The target is an aminopeptidase from Photobacterium.

Target sequence: MDYDFSQTEINIEQGTLVVTPPLFEFDNFTVVAKVLLQRLDATLIDQEPSADLQQWLIDFEGCQLLLKAEYYTASMWLELLTLNDIESLIFIQQLLSHY

Starting minibinder sequence: MARRRRRGSERSRRARERLLDALAEGKFEEIIAVLDFVAEEGPSEEELEEMREVAVAYLEREIETGDREKAKKEKRRAERLFERLIRKERERRQ

The two are predicted to dock like this:
């Protein structure tokens, strides 16, 4: 499965990286999210699903952050737990851009 | 049909010098910018491998003589970016 995550939008002030995946439905979020994690060599620590929002706590190179998806807007993004990790988010953007 | 400069020692030398300058300053953003500059100009797979070796050797020295944990992280990140750039160039040539 060859998703294109190279188109991203970063917000340094909020510590978010919006990822523009292929259109996804409620039932295939897990597949899309797992591909993204594999591409980053990141691991899933914990997940907290809800009706509106999927939220995974992940580890990227020792940095914990959130992978979020909202079904009504068909959106997916990474969100830092602390802005001190902004350099890791920027690196993630570069990894995805050069895939 | 690539319109890049031919694989010459001068372009590789300039890219290597810029890479070493960025590494000496310890600024990760400048390391990424050097890698993007190299990719934009269309370096060969061989040139990318040579630049990777230069960057790894420099960072291994920093692991021994400087901030060990920072240099280890930078080395892993440089290796990951070079691996992707080399793979992209290999696929472009096929």
């Amino acid at each position: 499965m060859d998703y294109d995550f190279s188109q991203t939008e970063i917000n340094i002030e909020q510590g978010t990286l919006v990822v523009t995946p292929p259109l996804f439905e409620f039932d295939n979020f897990t597949v899309v999210a797992k591909v993204l994690l594999q591409r980053l060599d990141a691991t899933l620590i914990d997940q907290e699903p809800s009706a509106d929002l999927q939220q995974w706590l992940i580890d990227f190179e020792g940095c914990q952050l959130l992978l979020k998806a909202e079904y009504y807007t068909a959106s997916m993004w990474l969100e830092l737990l602390t802005l001190n990790d902004i350099e890791s988010l920027i690196f993630i953007q570069q990894l995805l851009s050069h895939y | 049909m690539a319109r890049r400069r031919r694989r010459g020692s001068e372009r590789s030398r300039r890219a290597r010098e810029r890479l070493l300058d960025a590494l000496a300053e310890g600024k990760f953003e400048e390391i990424i910018a050097v890698l993007d500059f190299v990719a934009e100009e269309g370096p060969s797979e061989e040139e990318l491998e040579e630049m990777r070796e230069v960057a790894v050797a420099y960072l291994e020295r920093e692991i021994e003589t400087g901030d060990r944990e920072k240099a280890k992280k930078e080395k892993r990140r440089a290796e990951r970016l070079f691996e992707r750039l080399i793979r992209k160039e290999r696929e472009r040539r096929q």

Every structure and binding outcome below comes from computation, and none from measurement.

## Mutant 1: Asp36Glu + Leu81Glu

The Asp36Glu + Leu81Glu form of the binder is predicted to grip the target less tightly. In the starting design, Asp36 on helix 2 hydrogen-bonds to target His98, and Leu81 on helix 4 rests against the same histidine. The mutant cannot be placed reliably on the target. A charge in place of leucine may be costly, but the longer acid at 36 could also contribute. The starting design remains the running best.

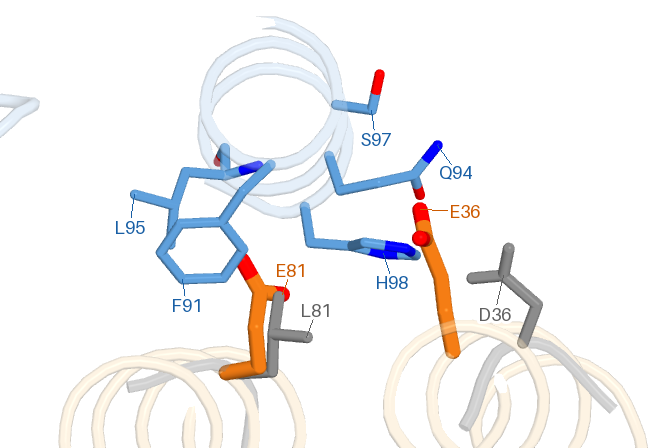
Leu81Glu and Asp36Glu superimposed on the starting pose near target Phe91, Gln94, Leu95 and His98, with old side chains gray, new ones orange and target residues blue. In every panel, a dashed line is a polar contact in that particular model; the description keeps to bonds found in a majority of the models.

## Mutant 2: Ile32Gly + Arg76Lys

For Ile32Gly + Arg76Lys, the computed outcome is essentially no change in target engagement. Ile32 on binder helix 2 lies against target Gln94, whereas glycine only grazes target Gln94 and His98. On helix 4, either residue at 76 just brushes target Glu61. The isoleucine packing appears dispensable, and neither mutation is kept.

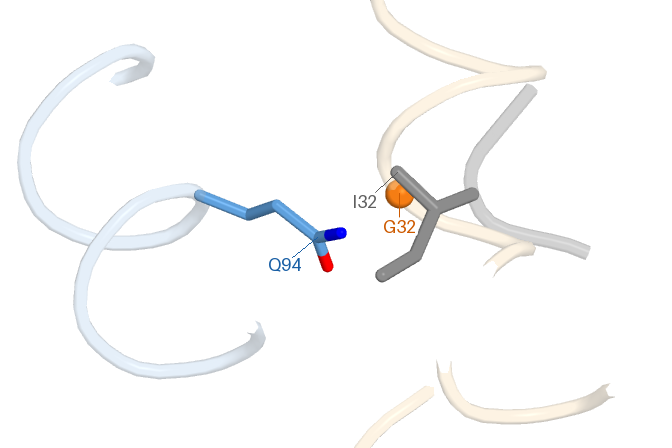
Ile32Gly beside target Gln94.

## Mutant 3: Ile32Gln + Arg87Phe

Ile32Gln + Arg87Phe can be regarded as roughly neutral for predicted binding. Glutamine preserves the packing against target Gln94, while phenylalanine on helix 4 gives up a marginal contact with target Tyr99. Elsewhere, binder Arg84 gains a hydrogen bond to the target His98 backbone, and binder Arg80 leaves target Phe91. These shifts may offset one another, and the running best is unchanged.

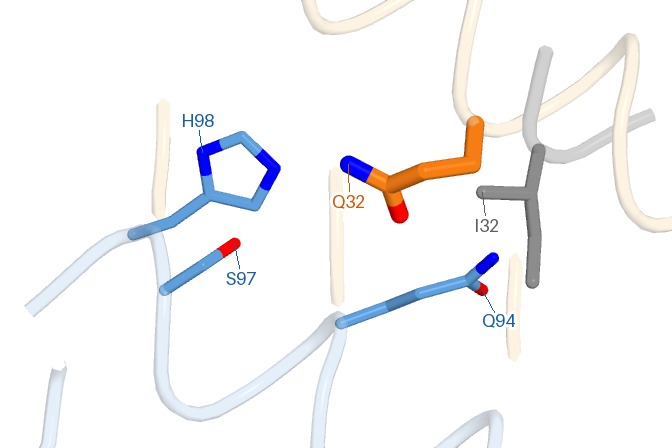
Ile32Gln near target Gln94, Ser97 and His98.

## Mutant 4: Arg77Leu + Leu81Gln

Should Arg77Leu + Leu81Gln be made, recognition of the target is expected to deteriorate. Arg77 on binder helix 4 forms a salt bridge with target Glu61, hydrogen-bonds to target Ser88 and lies against target Phe91. Leucine can supply neither polar interaction, and glutamine at 81 puts a polar group where leucine meets target His98. No dependable complex emerges, and the two effects cannot be separated. Both mutations are discarded.

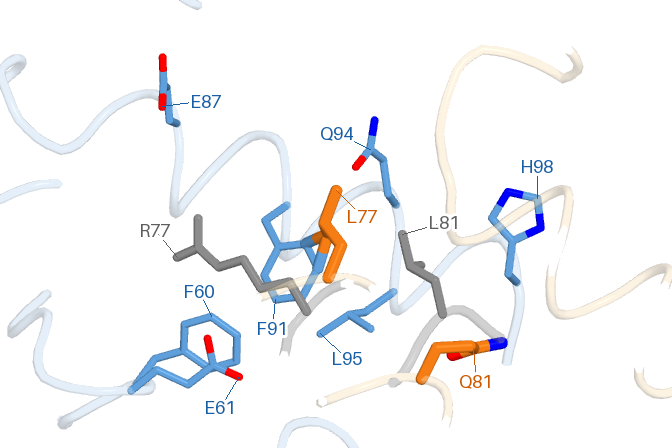
Arg77Leu and Leu81Gln with target Glu61, Glu87, Phe91, Leu95 and His98.

## Mutant 5: Arg77Tyr + Arg84Thr

As a variant of the running best, Arg77Tyr + Arg84Thr is a weaker predicted binder. Arg84 on binder helix 4 hydrogen-bonds to the target backbone at Arg39 and Leu95 and lies across target Leu95, His98 and Tyr99. Threonine is probably too short to do the same, and tyrosine at 77 lacks the charge that pairs with target Glu61. The mutant's placement is uncertain, so either could be responsible, and neither is retained.

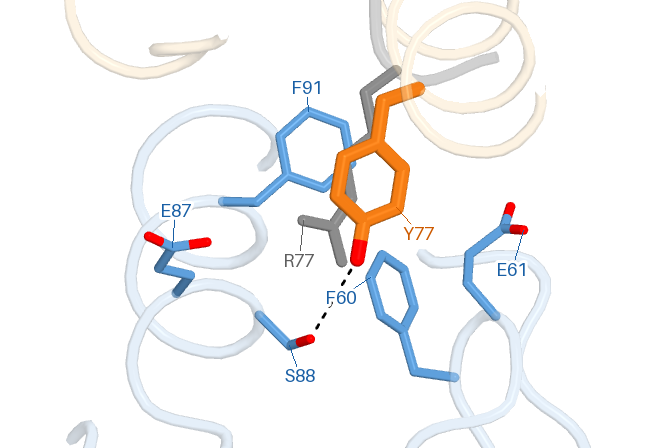
Arg77Tyr among target Glu61, Glu87, Ser88 and Phe91.

## Mutant 6: Lys70Arg

The Lys70Arg form is modelled to grip the target about as tightly. Neither side chain at this helix 4 position makes a lasting target contact, and the charge is conserved, which fits the neutral result. The binder keeps Lys70.

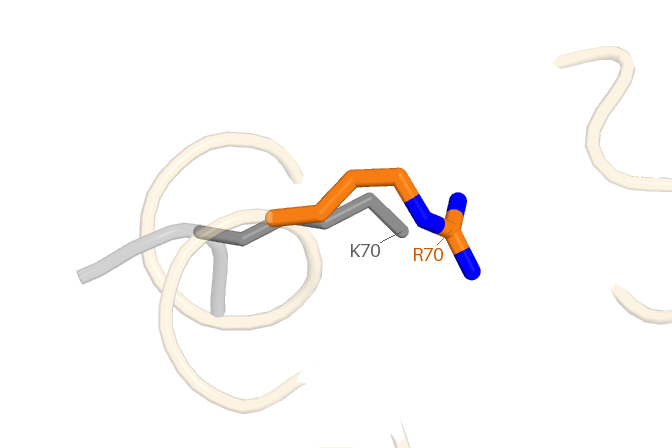
Lys70Arg, with no target residue near enough to be drawn.

## Mutant 7: Arg80Lys

The predicted outcome of Arg80Lys is little change in engagement. Arg80 on binder helix 4 forms a salt bridge with target Glu61, hydrogen-bonds to the target Leu40 backbone and leans on target Phe91 and Leu95. Lysine retains only the salt bridge, suggesting that a flexible positive side chain suffices in this background. Arg80 stays in the running best.

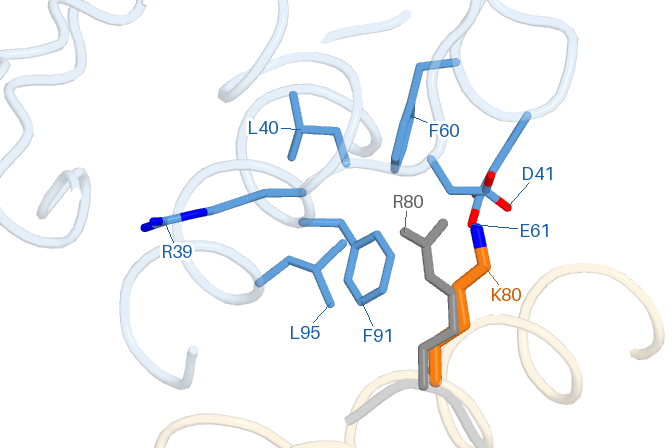
Arg80Lys with target Leu40, Glu61, Phe91 and Leu95.

## Mutant 8: Arg84Leu

Arg84Leu can be regarded as an upgrade to predicted binding. Leucine gives up the arginine's hydrogen bonds to the target backbone and its packing against target His98, but still sits against target Leu95 and Tyr99. This largely nonpolar patch probably suits a compact hydrocarbon better than a flexible, charged group that must shed water to bind. Arg84Leu is carried forward in the new running best.

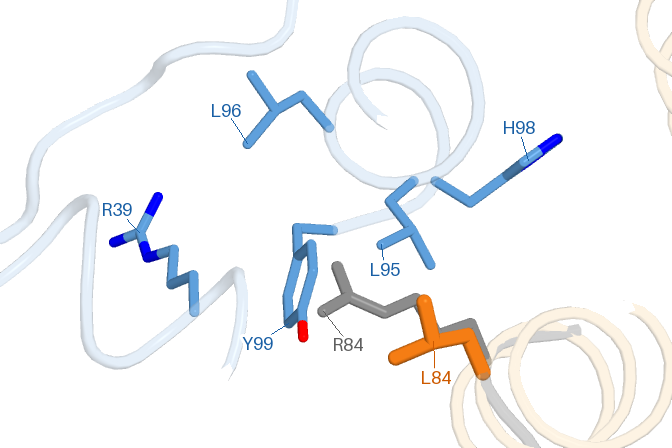
Arg84Leu beside target Arg39, Leu95, His98 and Tyr99.

## Mutant 9: Ala39Leu + Arg77Glu

Should Ala39Leu + Arg77Glu be made, recognition is predicted to deteriorate sharply. Ala39 on binder helix 2 only skims target His98, whereas binder Arg77 engages target Glu61, Ser88 and Phe91. The mutant has no credible binding arrangement. Repulsion between the new glutamate and target Glu61 is a likely cause, although crowding by the leucine is not excluded. The pair is dropped.

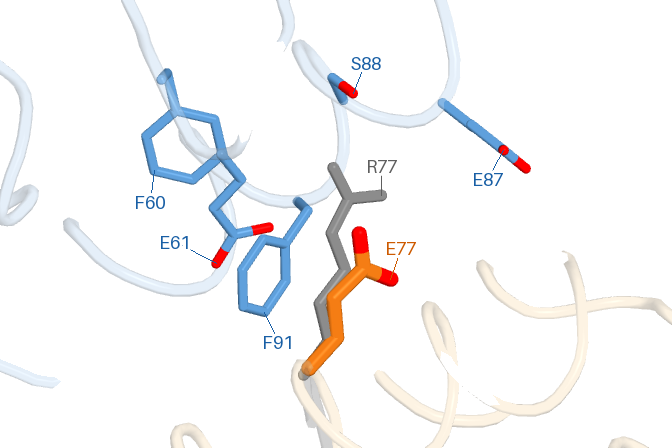
Arg77Glu, with the two designs superimposed, near target Glu61, Glu87, Ser88 and Phe91.

## Mutant 10: Ile31His

As a variant of the running best, Ile31His is computed to be an about equally effective binder. This helix 2 position has no persistent target contact with either side chain, which may explain why added polarity matters so little. The mutation is not adopted.

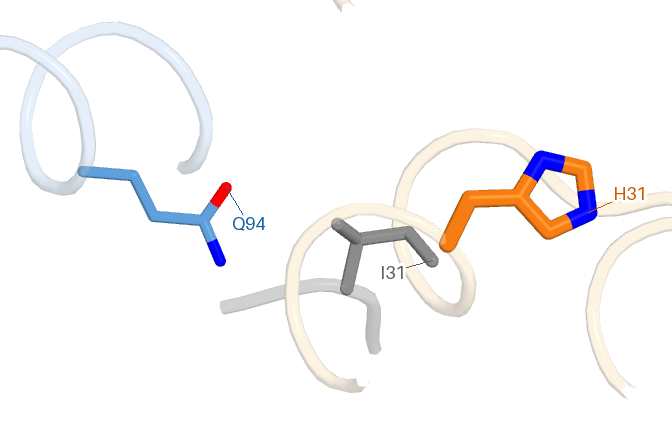
Ile31His with target Gln94.

## Mutant 11: Arg80Lys + Leu81Ala

The Arg80Lys + Leu81Ala form is predicted to grip the target far less tightly. In the running best, Arg80 bonds to the target backbone at Arg39 and Leu40 and pairs with target Glu61, and both mutated residues cover target Phe91 and Leu95. The mutant cannot be positioned with confidence. Shrinking Leu81 plausibly leaves a hydrophobic gap, but the tolerance of lysine alone predates Arg84Leu and may no longer hold. Neither mutation is kept.

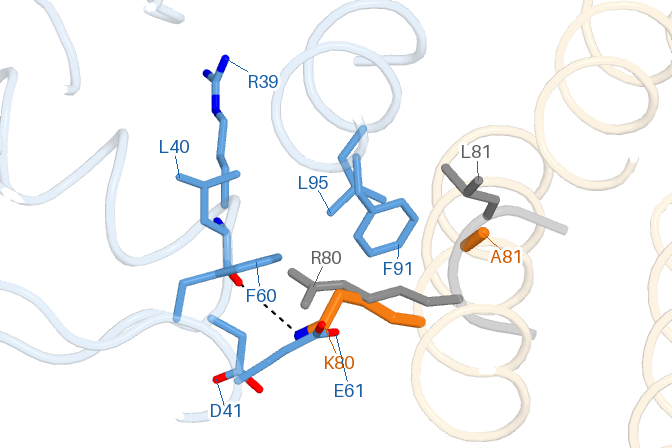
Arg80Lys and Leu81Ala near target Arg39, Leu40, Glu61, Phe91 and Leu95.

## Mutant 12: Ile32Thr + Leu85Ile

For Ile32Thr + Leu85Ile, the computed outcome is a large improvement in engagement. At binder position 32, packing against target Gln94 gives way to a hydrogen bond from the binder's backbone. Ile85 on helix 4 meets target His98, as leucine does. Binder Asp36 gains a hydrogen bond and packing with target Gln94, and binder Arg77 trades its target Ser88 contacts for a salt bridge with target Glu87. Binder Arg80 loses its bridge to target Glu61.

These scattered changes suggest that the binder settles differently, perhaps because the smaller threonine lets helix 2 approach more closely. Neither mutation is tested alone, and both enter the running best alongside Arg84Leu.

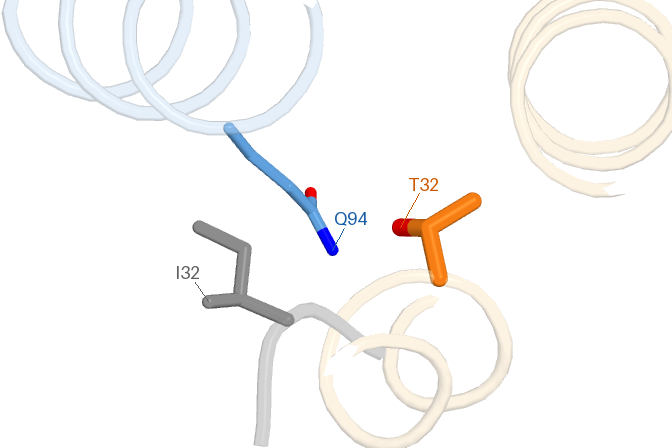
Ile32Thr, with the two designs superimposed, beside target Gln94.

## Mutant 13: Asp36Ser + Arg80Lys

Asp36Ser + Arg80Lys amounts to a downgrade in predicted binding. Serine keeps the hydrogen bond to target His98 but loses target Gln94, as does binder Leu81. Lysine bonds to target Tyr99 in place of the arginine's contacts with target Arg39, Leu40 and Leu95. New packing between binder Lys73 and target Glu61 apparently does not compensate. Either mutation could account for the loss, and both are set aside.

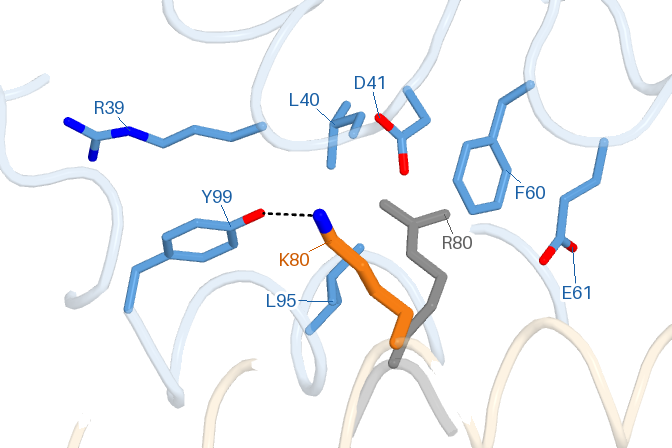
Arg80Lys with target Arg39, Leu40, Leu95 and Tyr99.

## Mutant 14: Arg87Lys

Should Arg87Lys be made, recognition is expected to continue largely unaltered. This position on binder helix 4 stays positively charged and holds no stable target contact in either form, so it appears peripheral. The running best stands.

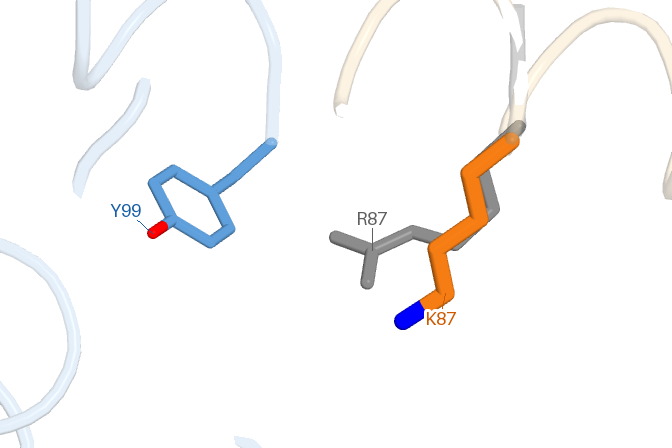
Arg87Lys with target Tyr99.

## Mutant 15: Leu81Gly

As a variant of the running best, Leu81Gly is a much weaker predicted binder. The leucine nestles among Phe91, Gln94 and Leu95 on a target helix, and without it no reliable complex is obtained. Glycine removes that packing and may also loosen binder helix 4. This single mutation isolates the importance of Leu81, which is retained.

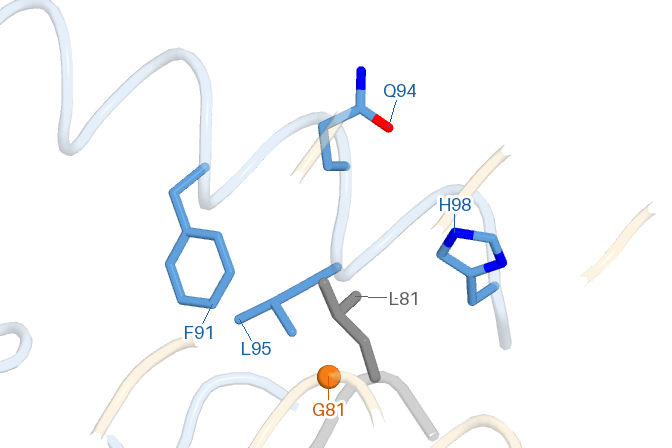
Leu81Gly opposite target Phe91, Gln94, Leu95 and His98.

## Mutant 16: Glu74Val + Arg80Lys

The Glu74Val + Arg80Lys form is modelled to grip the target far less tightly. Position 74 on binder helix 4 makes no sustained target contact before or after. Lysine still meets target Leu95, but exchanges the hydrogen bonds to the target Arg39 and Leu40 backbone for a salt bridge with target Asp41.

Binder Thr32 and Asp36 also lose their hydrogen bonds to target Gln94, while binder Phe28, Thr32 and Arg77 gain contacts with target Phe91, His98 and Ser88, respectively. The interface seems to shift unfavorably, though the contacts do not reveal which mutation drives this. Both are discarded.

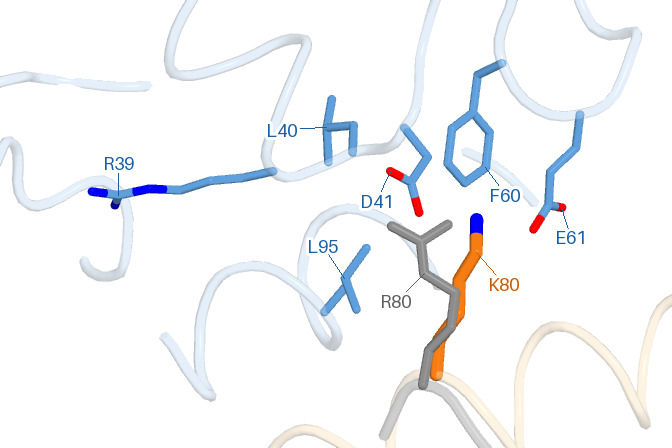
Arg80Lys near target Arg39, Leu40, Asp41 and Leu95.

## Mutant 17: Leu35Tyr + Arg80Leu

The predicted outcome of Leu35Tyr + Arg80Leu is a large loss of engagement. Leucine at 80 cannot replace the arginine's hydrogen bonds to the target backbone at Arg39 and Leu40. Leu35 on binder helix 2 has no regular target contact, but a bulky tyrosine could disturb the binder's own packing. With the mutant's orientation unresolved, both explanations remain open, and the pair is dropped.

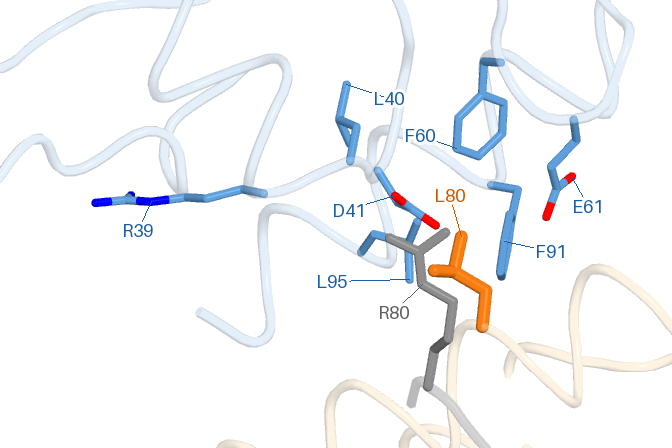
Arg80Leu among target Arg39, Leu40, Phe91 and Leu95.

## Mutant 18: Arg77Phe

Arg77Phe can be regarded as a major downgrade to predicted binding. The arginine forms salt bridges with target Glu61 and Glu87 while lying against target Glu61 and Phe91. Phenylalanine could in principle pack there, but cannot pair with either acid, and the mutant finds no convincing position. Charge therefore seems central at this site, and the binder keeps Arg77.

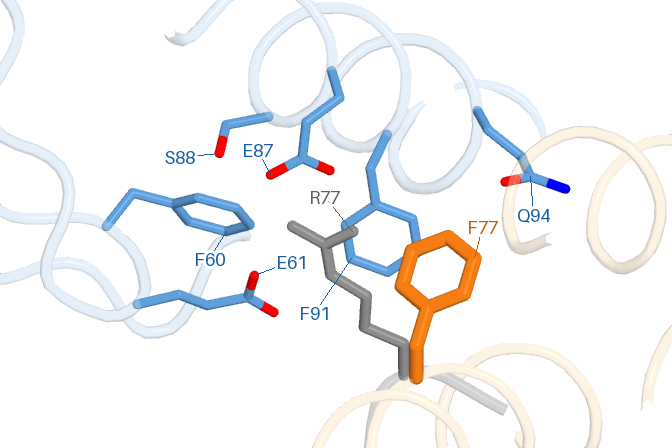
Arg77Phe, with the two designs superimposed, near target Glu61, Glu87 and Phe91.

## Overall best design

The overall best carries Ile32Thr + Arg84Leu + Leu85Ile. It is predicted to bind far better than the starting design, through a confidently modelled interface.

Final sequence: MARRRRRGSERSRRARERLLDALAEGKFEEITAVLDFVAEEGPSEEELEEMREVAVAYLEREIETGDREKAKKEKRRAERLFELIIRKERERRQ

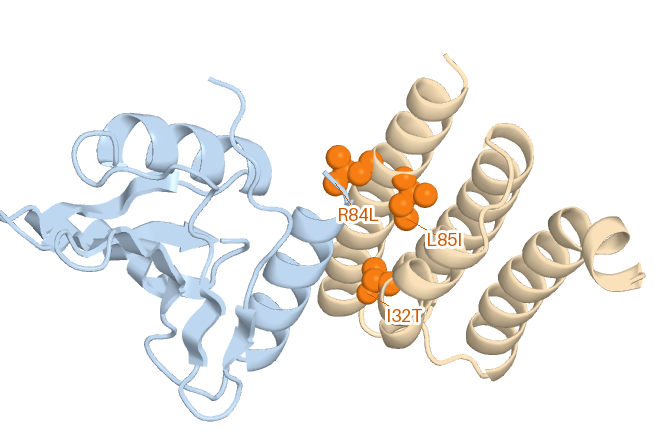
The whole final complex, with the target pale blue, the binder pale orange and side chains that differ from the start as orange spheres.

## What the target wants from a binder

The predictions favor a helix 4 that combines positive charge with aliphatic packing. Arginine suits position 77, where it pairs with target Glu61 and Glu87, and position 80, where it hydrogen-bonds to the target backbone at Arg39 and Leu40. Binder Lys73 and Arg76 add salt bridges to target Glu87 and Asp41, respectively, although their value is not isolated. Binder Leu81, Leu84 and Ile85 cover the target surface formed by Phe91, Gln94, Leu95, His98 and Tyr99, with leucine preferred over arginine at 84.

On helix 2, the predictions favor hydrogen bonds to target Gln94 from the backbone at 32 and from an aspartate at 36, which also reaches target His98. Threonine at 32 is supported only together with isoleucine at 85. The substitutions tried at binder positions 31, 70 and 87 make little difference.

The predictions argue against neutral or acidic residues at 77 and against small or polar ones at 81, most directly for Arg77Phe and Leu81Gly. Replacing Arg80 is also risky: lysine alone is tolerated in the starting design, but every later double mutant that alters this position is predicted to bind more weakly.